The target is the proteic killer suppression protein from Raineyella.

Target sequence: MRAVDKRLERLANDDAARTKQLGAQAARRLLLRINELKSCSSEAELRAGPGNWHPVLHDWPGCLAGRVSGDFRIIVELMNDGEPYWLIKEIGHAYEH

Starting antibody Fv, with heavy (HC) and light (LC) chains each numbered sequentially: VH: EVQLVESGGGLVQPGKSLKLSCEASGFTFSDYNMHWVRQAPGRGLESVAYINFSGSETKYADAVKGRFTVSRDNAKNLLFLQMNILKSEDTAMYYCARLEDEDSYWGQGTMVTVSS VL: DIQMTQSPSSLPASLGDRVTINCQASQDIGKALNWYQQKPGKAPKLLIYYASLLVDGVPSRFSGSGSGRDSSFTISSLESEDIGSYYCQQSKSKPWTFGPGTKLEIK

Predicted structure:
């Protein structure tokens, strides 16, 4: 699991940063989404479980969105540059469904 | 406040059909996946059906596959359960529920009794 | 469908007792497991999600643990308001199935 920048990497790995930036509830939900990414190796597996993971065809083709709060999503893409891994592309307000 | 109100239950004969409704308010209904859960008198909770936020994906418990259909009308904030070929074992209180992480919202239920 | 079992099915207990309820899944569900309390004539109430996380406002005497196929739920010191039925629910794969329940009673 990787992130496209240091801000996202810190949100994925730092409890205090999550809570400070998102508040307690959204930080807990983001941690749930991160744990789901660590335990799933395919899009089908991720979509079958919790987190409301779904495609975001207009704004994020080829990506899945997981719910962090009513307004906030985590956007990921399954990369296969030799070994499969999840790439975190955004954590923020959803623009289109 | 989140509210879910089921309706359409009643007494029906085996082999007949019944359609349940659930009216949602207090939240943006079209953003949320929904569930139907039932409970036979004196028995435990049993999942019946799942439908995602857009209505494009549904899942059913094995006991109801091929007989029950879940659907939604997002413009009207309505969730439906069409129950065909009813059996006595379908006798239960039927709940609609919004279930997500720490959030758990349930209606009061509507009773379905299947008896000859 | 993922099959869920619970033990015991009925649990008589005294006030102040430590109460433990066990739940087993037919396949690995990781920590995708919830615990509900149901009072007679009422809809279920979620107490614990993701195996061990307490819903805000739920008393700290309630706890959950486990991963994989085996999970447990504990009330550290039983209070009279804790009487009711308890259900586990897996959230690994839809439909999210429930255990058969445990009826907790004062003996």
């Amino acid at each position: 699991m990787r992130a496209v920048d240091k801000r996202l990497e810190r949100l994925a790995n730092d409890d205090a940063a999550r809570t400070k930036q998102l508040g307690a509830q959204a930080a807990r939900r983001l941690l749930l989404r991160i744990n789901e990414l660590k335990s799933c190796s395919s899009e089908a597996e991720l979509r079958a479980g919790p987190g409301n993971w779904h495609p975001v065809l207009h704004d994020w083709p080829g990506c899945l969105a997981g719910r962090v709060s009513g307004d906030f999503r985590i956007i990921v893409e399954l990369m296969n540059d030799g070994e499969p891994y999840w790439l975190i592309k955004e954590i923020g307000h959803a623009y289109e469904h | 406040e989140v509210q879910l109100v089921e309706s359409g239950g009643g007494l029906v004969q085996p082999g007949k059909s019944l359609k349940l409704s659930c009216e949602a308010s207090g939240f943006t209904f079209s953003d949320y996946n929904m569930h139907w859960v039932r409970q036979a008198p004196g028995r435990g909770l049993e999942s019946v059906a799942y439908i995602n936020f857009s209505g494009s994906e549904t899942k059913y418990a094995d006991a109801v596959k091929g007989r029950f259909t879940v659907s939604r009308d997002n413009a009207k904030n309505l969730l439906f359960l069409q129950m065909n070929i009813l059996k006595s074992e379908d006798t239960a209180m039927y709940y609609c529920a919004r279930l997500e992480d720490e959030d758990s919202y349930w209606g009061q239920g509507t009773m379905v009794t299947v008896s000859s | 469908d993922i099959q869920m079992t619970q033990s015991p099915s009925s649990l008589p207990a005294s006030l102040g007792d430590r109460v433990t309820i066990n739940c087993q899944a037919s396949q690995d569900i990781g920590k995708a497991l919830n615990w509900y309390q149901q009072k007679p004539g009422k809809a279920p109430k979620l107490l614990i999600y993701y195996a061990s996380l307490l819903v805000d406002g739920v008393p700290s005497r309630f706890s959950g643990s486990g991963s994989g196929r085996d999970s447990s739920f504990t009330i550290s010191s039983l209070e009279s308001e804790d009487i009711g039925s308890y259900y586990c629910q897996q959230s690994k794969s839809k439909p999210w199935t429930f255990g058969p329940g445990t009826k907790l009673e004062i003996k």

All structures and changes in binding described here came from prediction, not from experiment.

The first variant was LC Y49W, at a framework tyrosine that rested against L32 in a target helix. It was predicted to bind far worse than the starting design, which remained the reference. No reliable pose emerged, so the new contacts were unknown, but the larger indole may not have fitted beside that leucine.

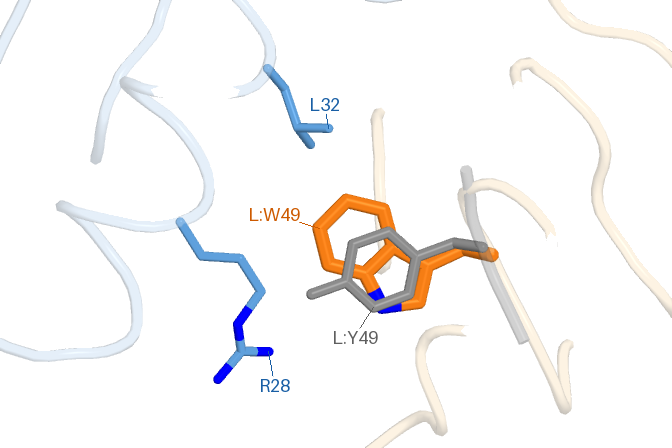
LC Y49W near target R28 and L32, with the old side chain gray, the new one orange and target residues blue. Only one of the repeated predictions is pictured each time, with dashes for its possible hydrogen bonds; the discussion ignores those that don't recur across predictions.

HC F53I + LC Y50R + LC S93Q altered three loops. The phenylalanine in CDR-H2 had packed against target H54, the tyrosine in CDR-L2 had lain on target L32, and the serine in CDR-L3 had grazed target A48. Predicted affinity decreased sharply, and the combination was dropped. Again the complex could not be modelled with confidence. An arginine might have suited the arginine-rich helix around target L32 poorly, but no single substitution could be blamed.

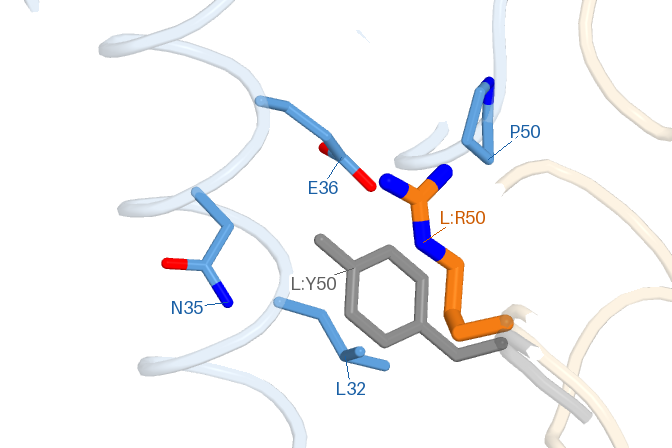
LC Y50R, laid onto the earlier design's pose, with target L32, N35, E36 and P50.

LC S91I replaced a CDR-L3 serine that only brushed G49 and P50 in a target loop. This variant was superior by the score and became the reference. The isoleucine packed against target P50, while HC Y32 slipped from its packing on target R67. A proline ring offers a nonpolar surface, which the larger hydrocarbon side chain probably covered better than serine had.

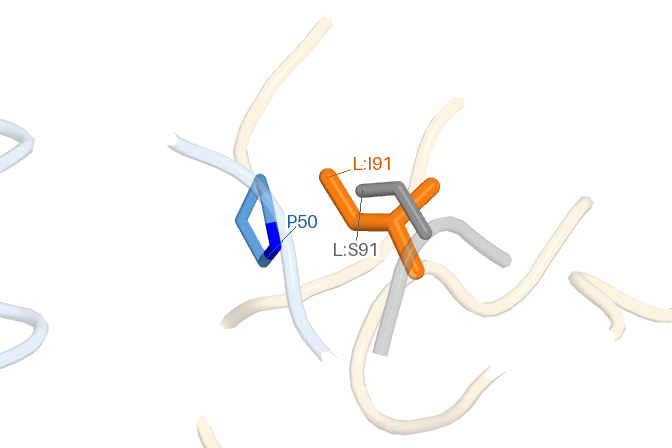
LC S91I beside target P50.

Next came HC Y32D + HC N33M + LC K92R. In CDR-H1, the tyrosine now had little contact with target R67 and the asparagine hydrogen-bonded to target N52; in CDR-L3, the lysine formed a salt bridge with target E45. Together the substitutions were predicted to stabilize the complex, and all were carried forward.

HC D32 formed a salt bridge with target R67, and HC M33 packed on target N52. LC R92 kept the bridge to target E45 and added a hydrogen bond to the backbone of target S39, as a guanidinium group's multiple donors allow. Nearby, the HC D31 backbone gained a hydrogen bond to target N52, although HC R98 now sat close to the like charge of target R67. The gain could not be assigned to any one substitution.

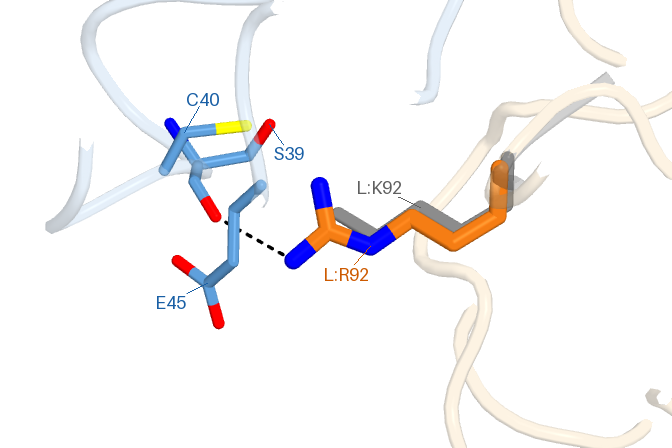
LC K92R with target S39, C40 and E45.

HC D32F exchanged the aspartate that paired with R67, on a target strand, for an aromatic ring. Predicted affinity was essentially unchanged, so the aspartate stayed. The phenylalanine packed on target R67, and HC R98 was no longer close to that arginine. Packing and reduced repulsion may have offset the lost salt bridge, which was evidently not essential.

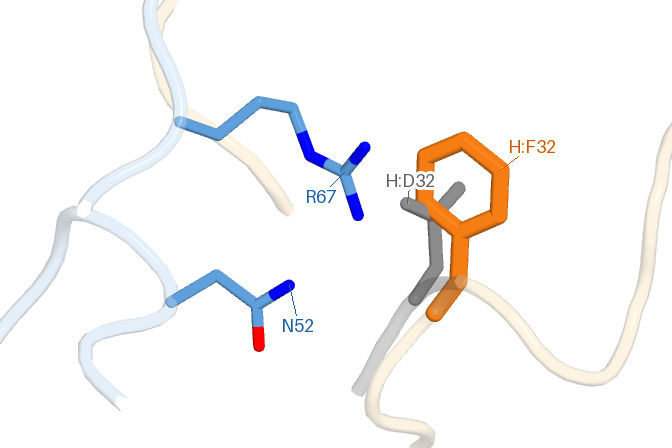
HC D32F with target N52 and R67.

In CDR-H3, HC D103Q removed the charge from an aspartate bridged to target R29. The variant was expected to bind about as well as the reference and was not adopted. Glutamine hydrogen-bonded to the same arginine. Since HC E100, D101 and E102 also paired with target R29 in the reference, a neutral polar partner here was probably enough.

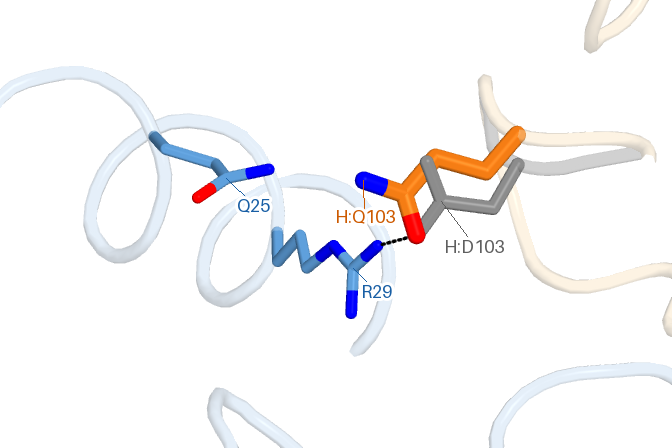
HC D103Q with target Q25 and R29.

HC D103E lengthened that same R29-binding aspartate by a methylene group. The result was level by the score, and the reference stood. Glutamate preserved the salt bridge with target R29. Taken with the glutamine, this suggested that neither exact length nor charge mattered much at this position.

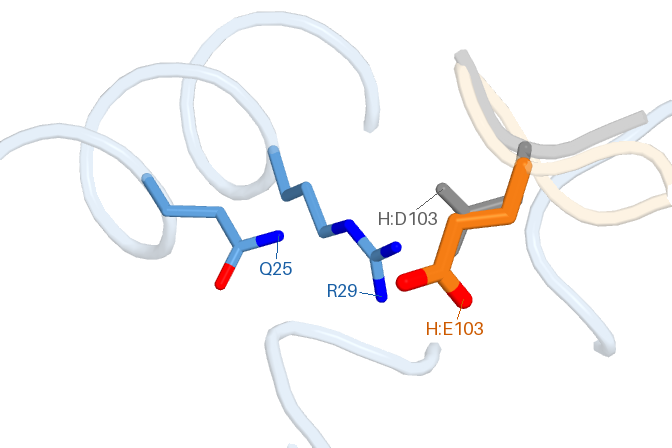
HC D103E with target Q25 and R29.

The following variant combined HC D32S + LC Y50A + LC R92H. The aspartate had paired with target R67, the tyrosine had lain against target L32, E36 and P50, and the arginine had engaged target E45 and the S39 backbone. It was expected to be a weaker binder and was set aside.

The serine made no lasting contact, the alanine scarcely reached target L32, and the histidine made only a main-chain hydrogen bond with target G49. Losing salt bridges and packing together plausibly explained the decline, though the share of each substitution was unknown.

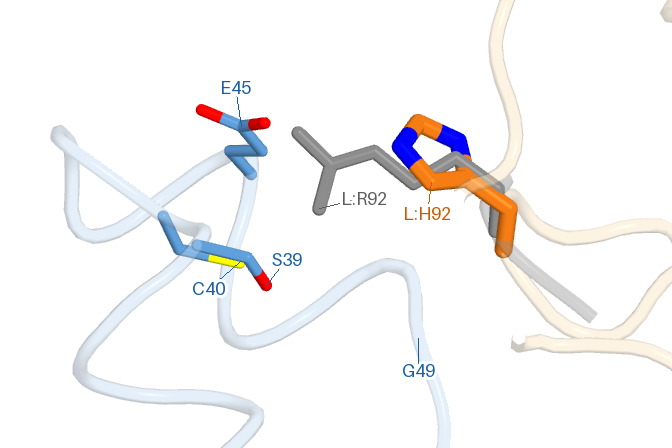
LC R92H with target S39, C40, E45 and G49.

HC D101E extended a CDR-H3 aspartate that bridged to target R29 and R33 and packed on target L32, while lying near the like charge of target E36. It was predicted to destabilize the complex severely, and the aspartate was retained.

The glutamate still reached target L32 and R33 but lost R29. Its neighbor HC E100 also lost its salt bridges to target R29 and R67, along with its packing on R67. The extra methylene probably disturbed the fit of the loop as a whole. The same chemical change that was tolerated at HC D103 thus had a very different effect a short distance away.

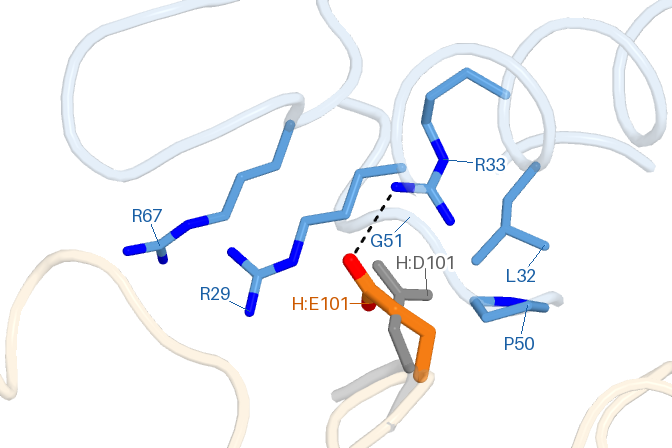
HC D101E among target R29, L32, R33, P50 and R67.

LC D56Q neutralized a CDR-L2 aspartate that had paired with target R28 in the starting design but hardly contacted it in the reference. Predicted binding held steady, and the substitution was not kept. Glutamine found no stable partner, and elsewhere HC E57 formed a salt bridge with target R47. The link to target R28 appeared to be marginal.

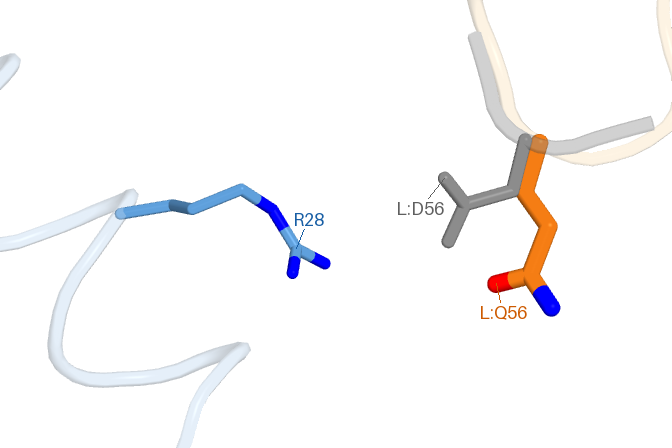
LC D56Q near target R28.

LC K94R changed a CDR-L3 lysine that hydrogen-bonded to the backbone of target R47 and G49, packed on target A48, and bonded to A48 main chain to main chain. The variant was neither superior nor inferior by the score, so lysine remained. Arginine kept the contacts with target A48 and G49 but not the bond to R47, and the bridge from HC E57 to target R47 appeared again. The conserved contacts may have been sufficient.

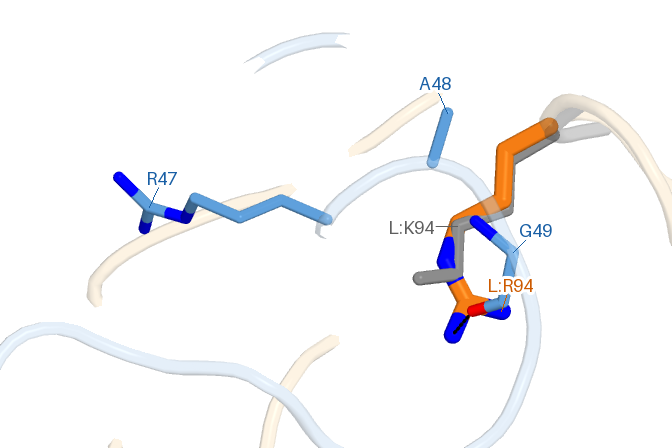
LC K94R with target R47, A48 and G49.

HC F53L replaced the CDR-H2 phenylalanine, which in the reference lay against target H54 and H97. This variant was predicted to bind better and became the new reference. Leucine packed on target H54 without H97, and HC E57 paired with target R47.

That salt bridge had also appeared in variants with no predicted gain, so the contacts did not readily explain the improvement. Leucine may simply have fitted better against the histidine. Isoleucine had been tried here only alongside other substitutions, leaving its own effect unknown.

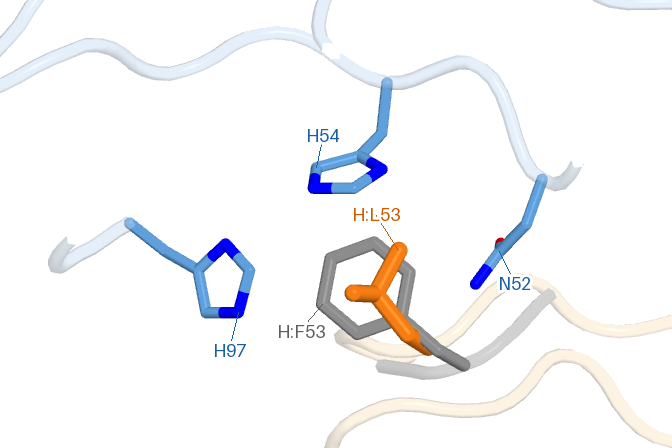
HC F53L with target N52, H54 and H97.

LC K94V put a short, branched side chain in place of the lysine that contacted target R47, A48 and G49. Predicted affinity stayed about the same, and the reference was unchanged. Valine lost the hydrogen bonds to target R47 and G49 but kept the packing and main-chain bond with A48. In CDR-H1, hydrogen bonding to target N52 shifted from HC D31 to HC D32 and M33. The lysine's charge seemed dispensable.

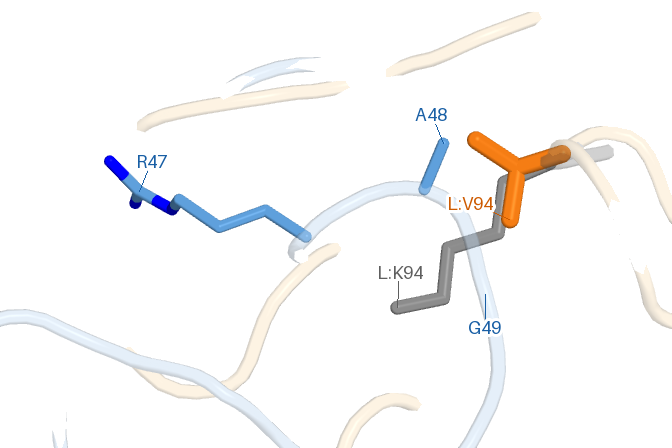
LC K94V with target R47, A48 and G49.

LC K94L placed a larger nonpolar residue at the same site, where lysine reached along the target backbone from R47 to G49. It was expected to be an equally strong binder, or nearly so, and was not taken forward. Leucine likewise kept only the packing and main-chain bond with target A48. Every residue tried here shared these features, suggesting that they mattered more than the tip of the side chain.

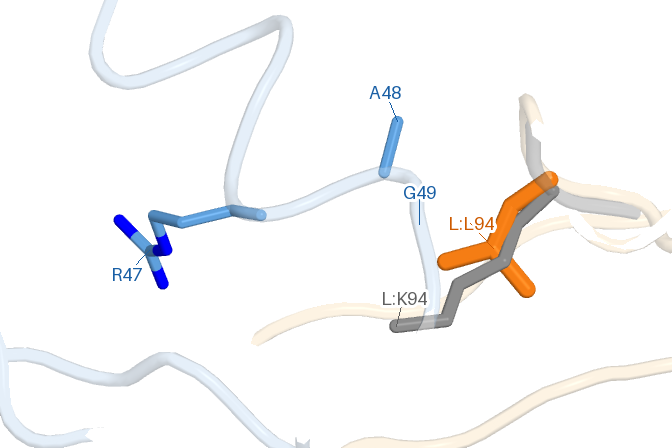
LC K94L with target R47, A48 and G49.

LC Y50V shortened the CDR-L2 tyrosine that packed against target L32, E36 and P50 and hydrogen-bonded to E36. Little change in binding was predicted, and tyrosine stayed. Valine packed only on target L32, while LC D56 regained its salt bridge with target R28. Covering the leucine may have been this position's main job. That would fit the weaker predicted binding of the alanine and arginine variants, although both carried other substitutions.

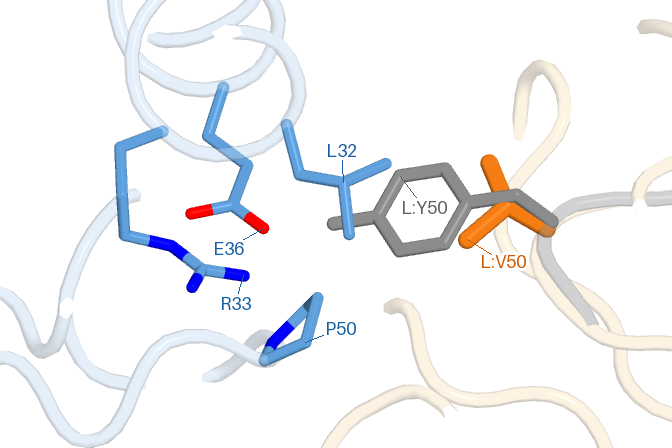
LC Y50V with target L32, R33, E36 and P50.

The best design overall carried HC Y32D + HC N33M + HC F53L + LC S91I + LC K92R. It had a confidently modelled interface and was predicted to bind far better than the starting antibody.

Final sequence: VH: EVQLVESGGGLVQPGKSLKLSCEASGFTFSDDMMHWVRQAPGRGLESVAYINLSGSETKYADAVKGRFTVSRDNAKNLLFLQMNILKSEDTAMYYCARLEDEDSYWGQGTMVTVSS VL: DIQMTQSPSSLPASLGDRVTINCQASQDIGKALNWYQQKPGKAPKLLIYYASLLVDGVPSRFSGSGSGRDSSFTISSLESEDIGSYYCQQIRSKPWTFGPGTKLEIK

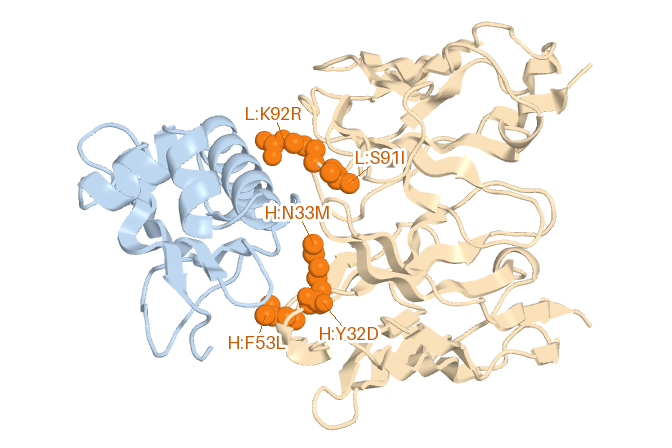
The whole final complex, with the target pale blue, the binder pale orange and the side chains that differ from the start as orange spheres.

Against this target, the predictions favored an acidic CDR-H3 facing target R29, R33 and R67, with the short aspartate at HC D101 and its neighbor HC E100 as the apparent anchors. They also favored nonpolar packing of moderate size: LC Y49 and either tyrosine or valine at LC 50 on target L32, LC I91 and W96 on target P50, and HC L53 on target H54. HC D32 at target R67, HC M33 at target N52 and LC R92 at target E45 were favored as a group, although phenylalanine served as well at HC 32. HC 103, LC 56 and LC 94 accepted every replacement tried, without predicted gain.

The clearest things to avoid were lengthening HC D101 and enlarging LC Y49 to tryptophan. The predictions also disfavored giving up several side-chain contacts at once and, less certainly, placing arginine at LC 50.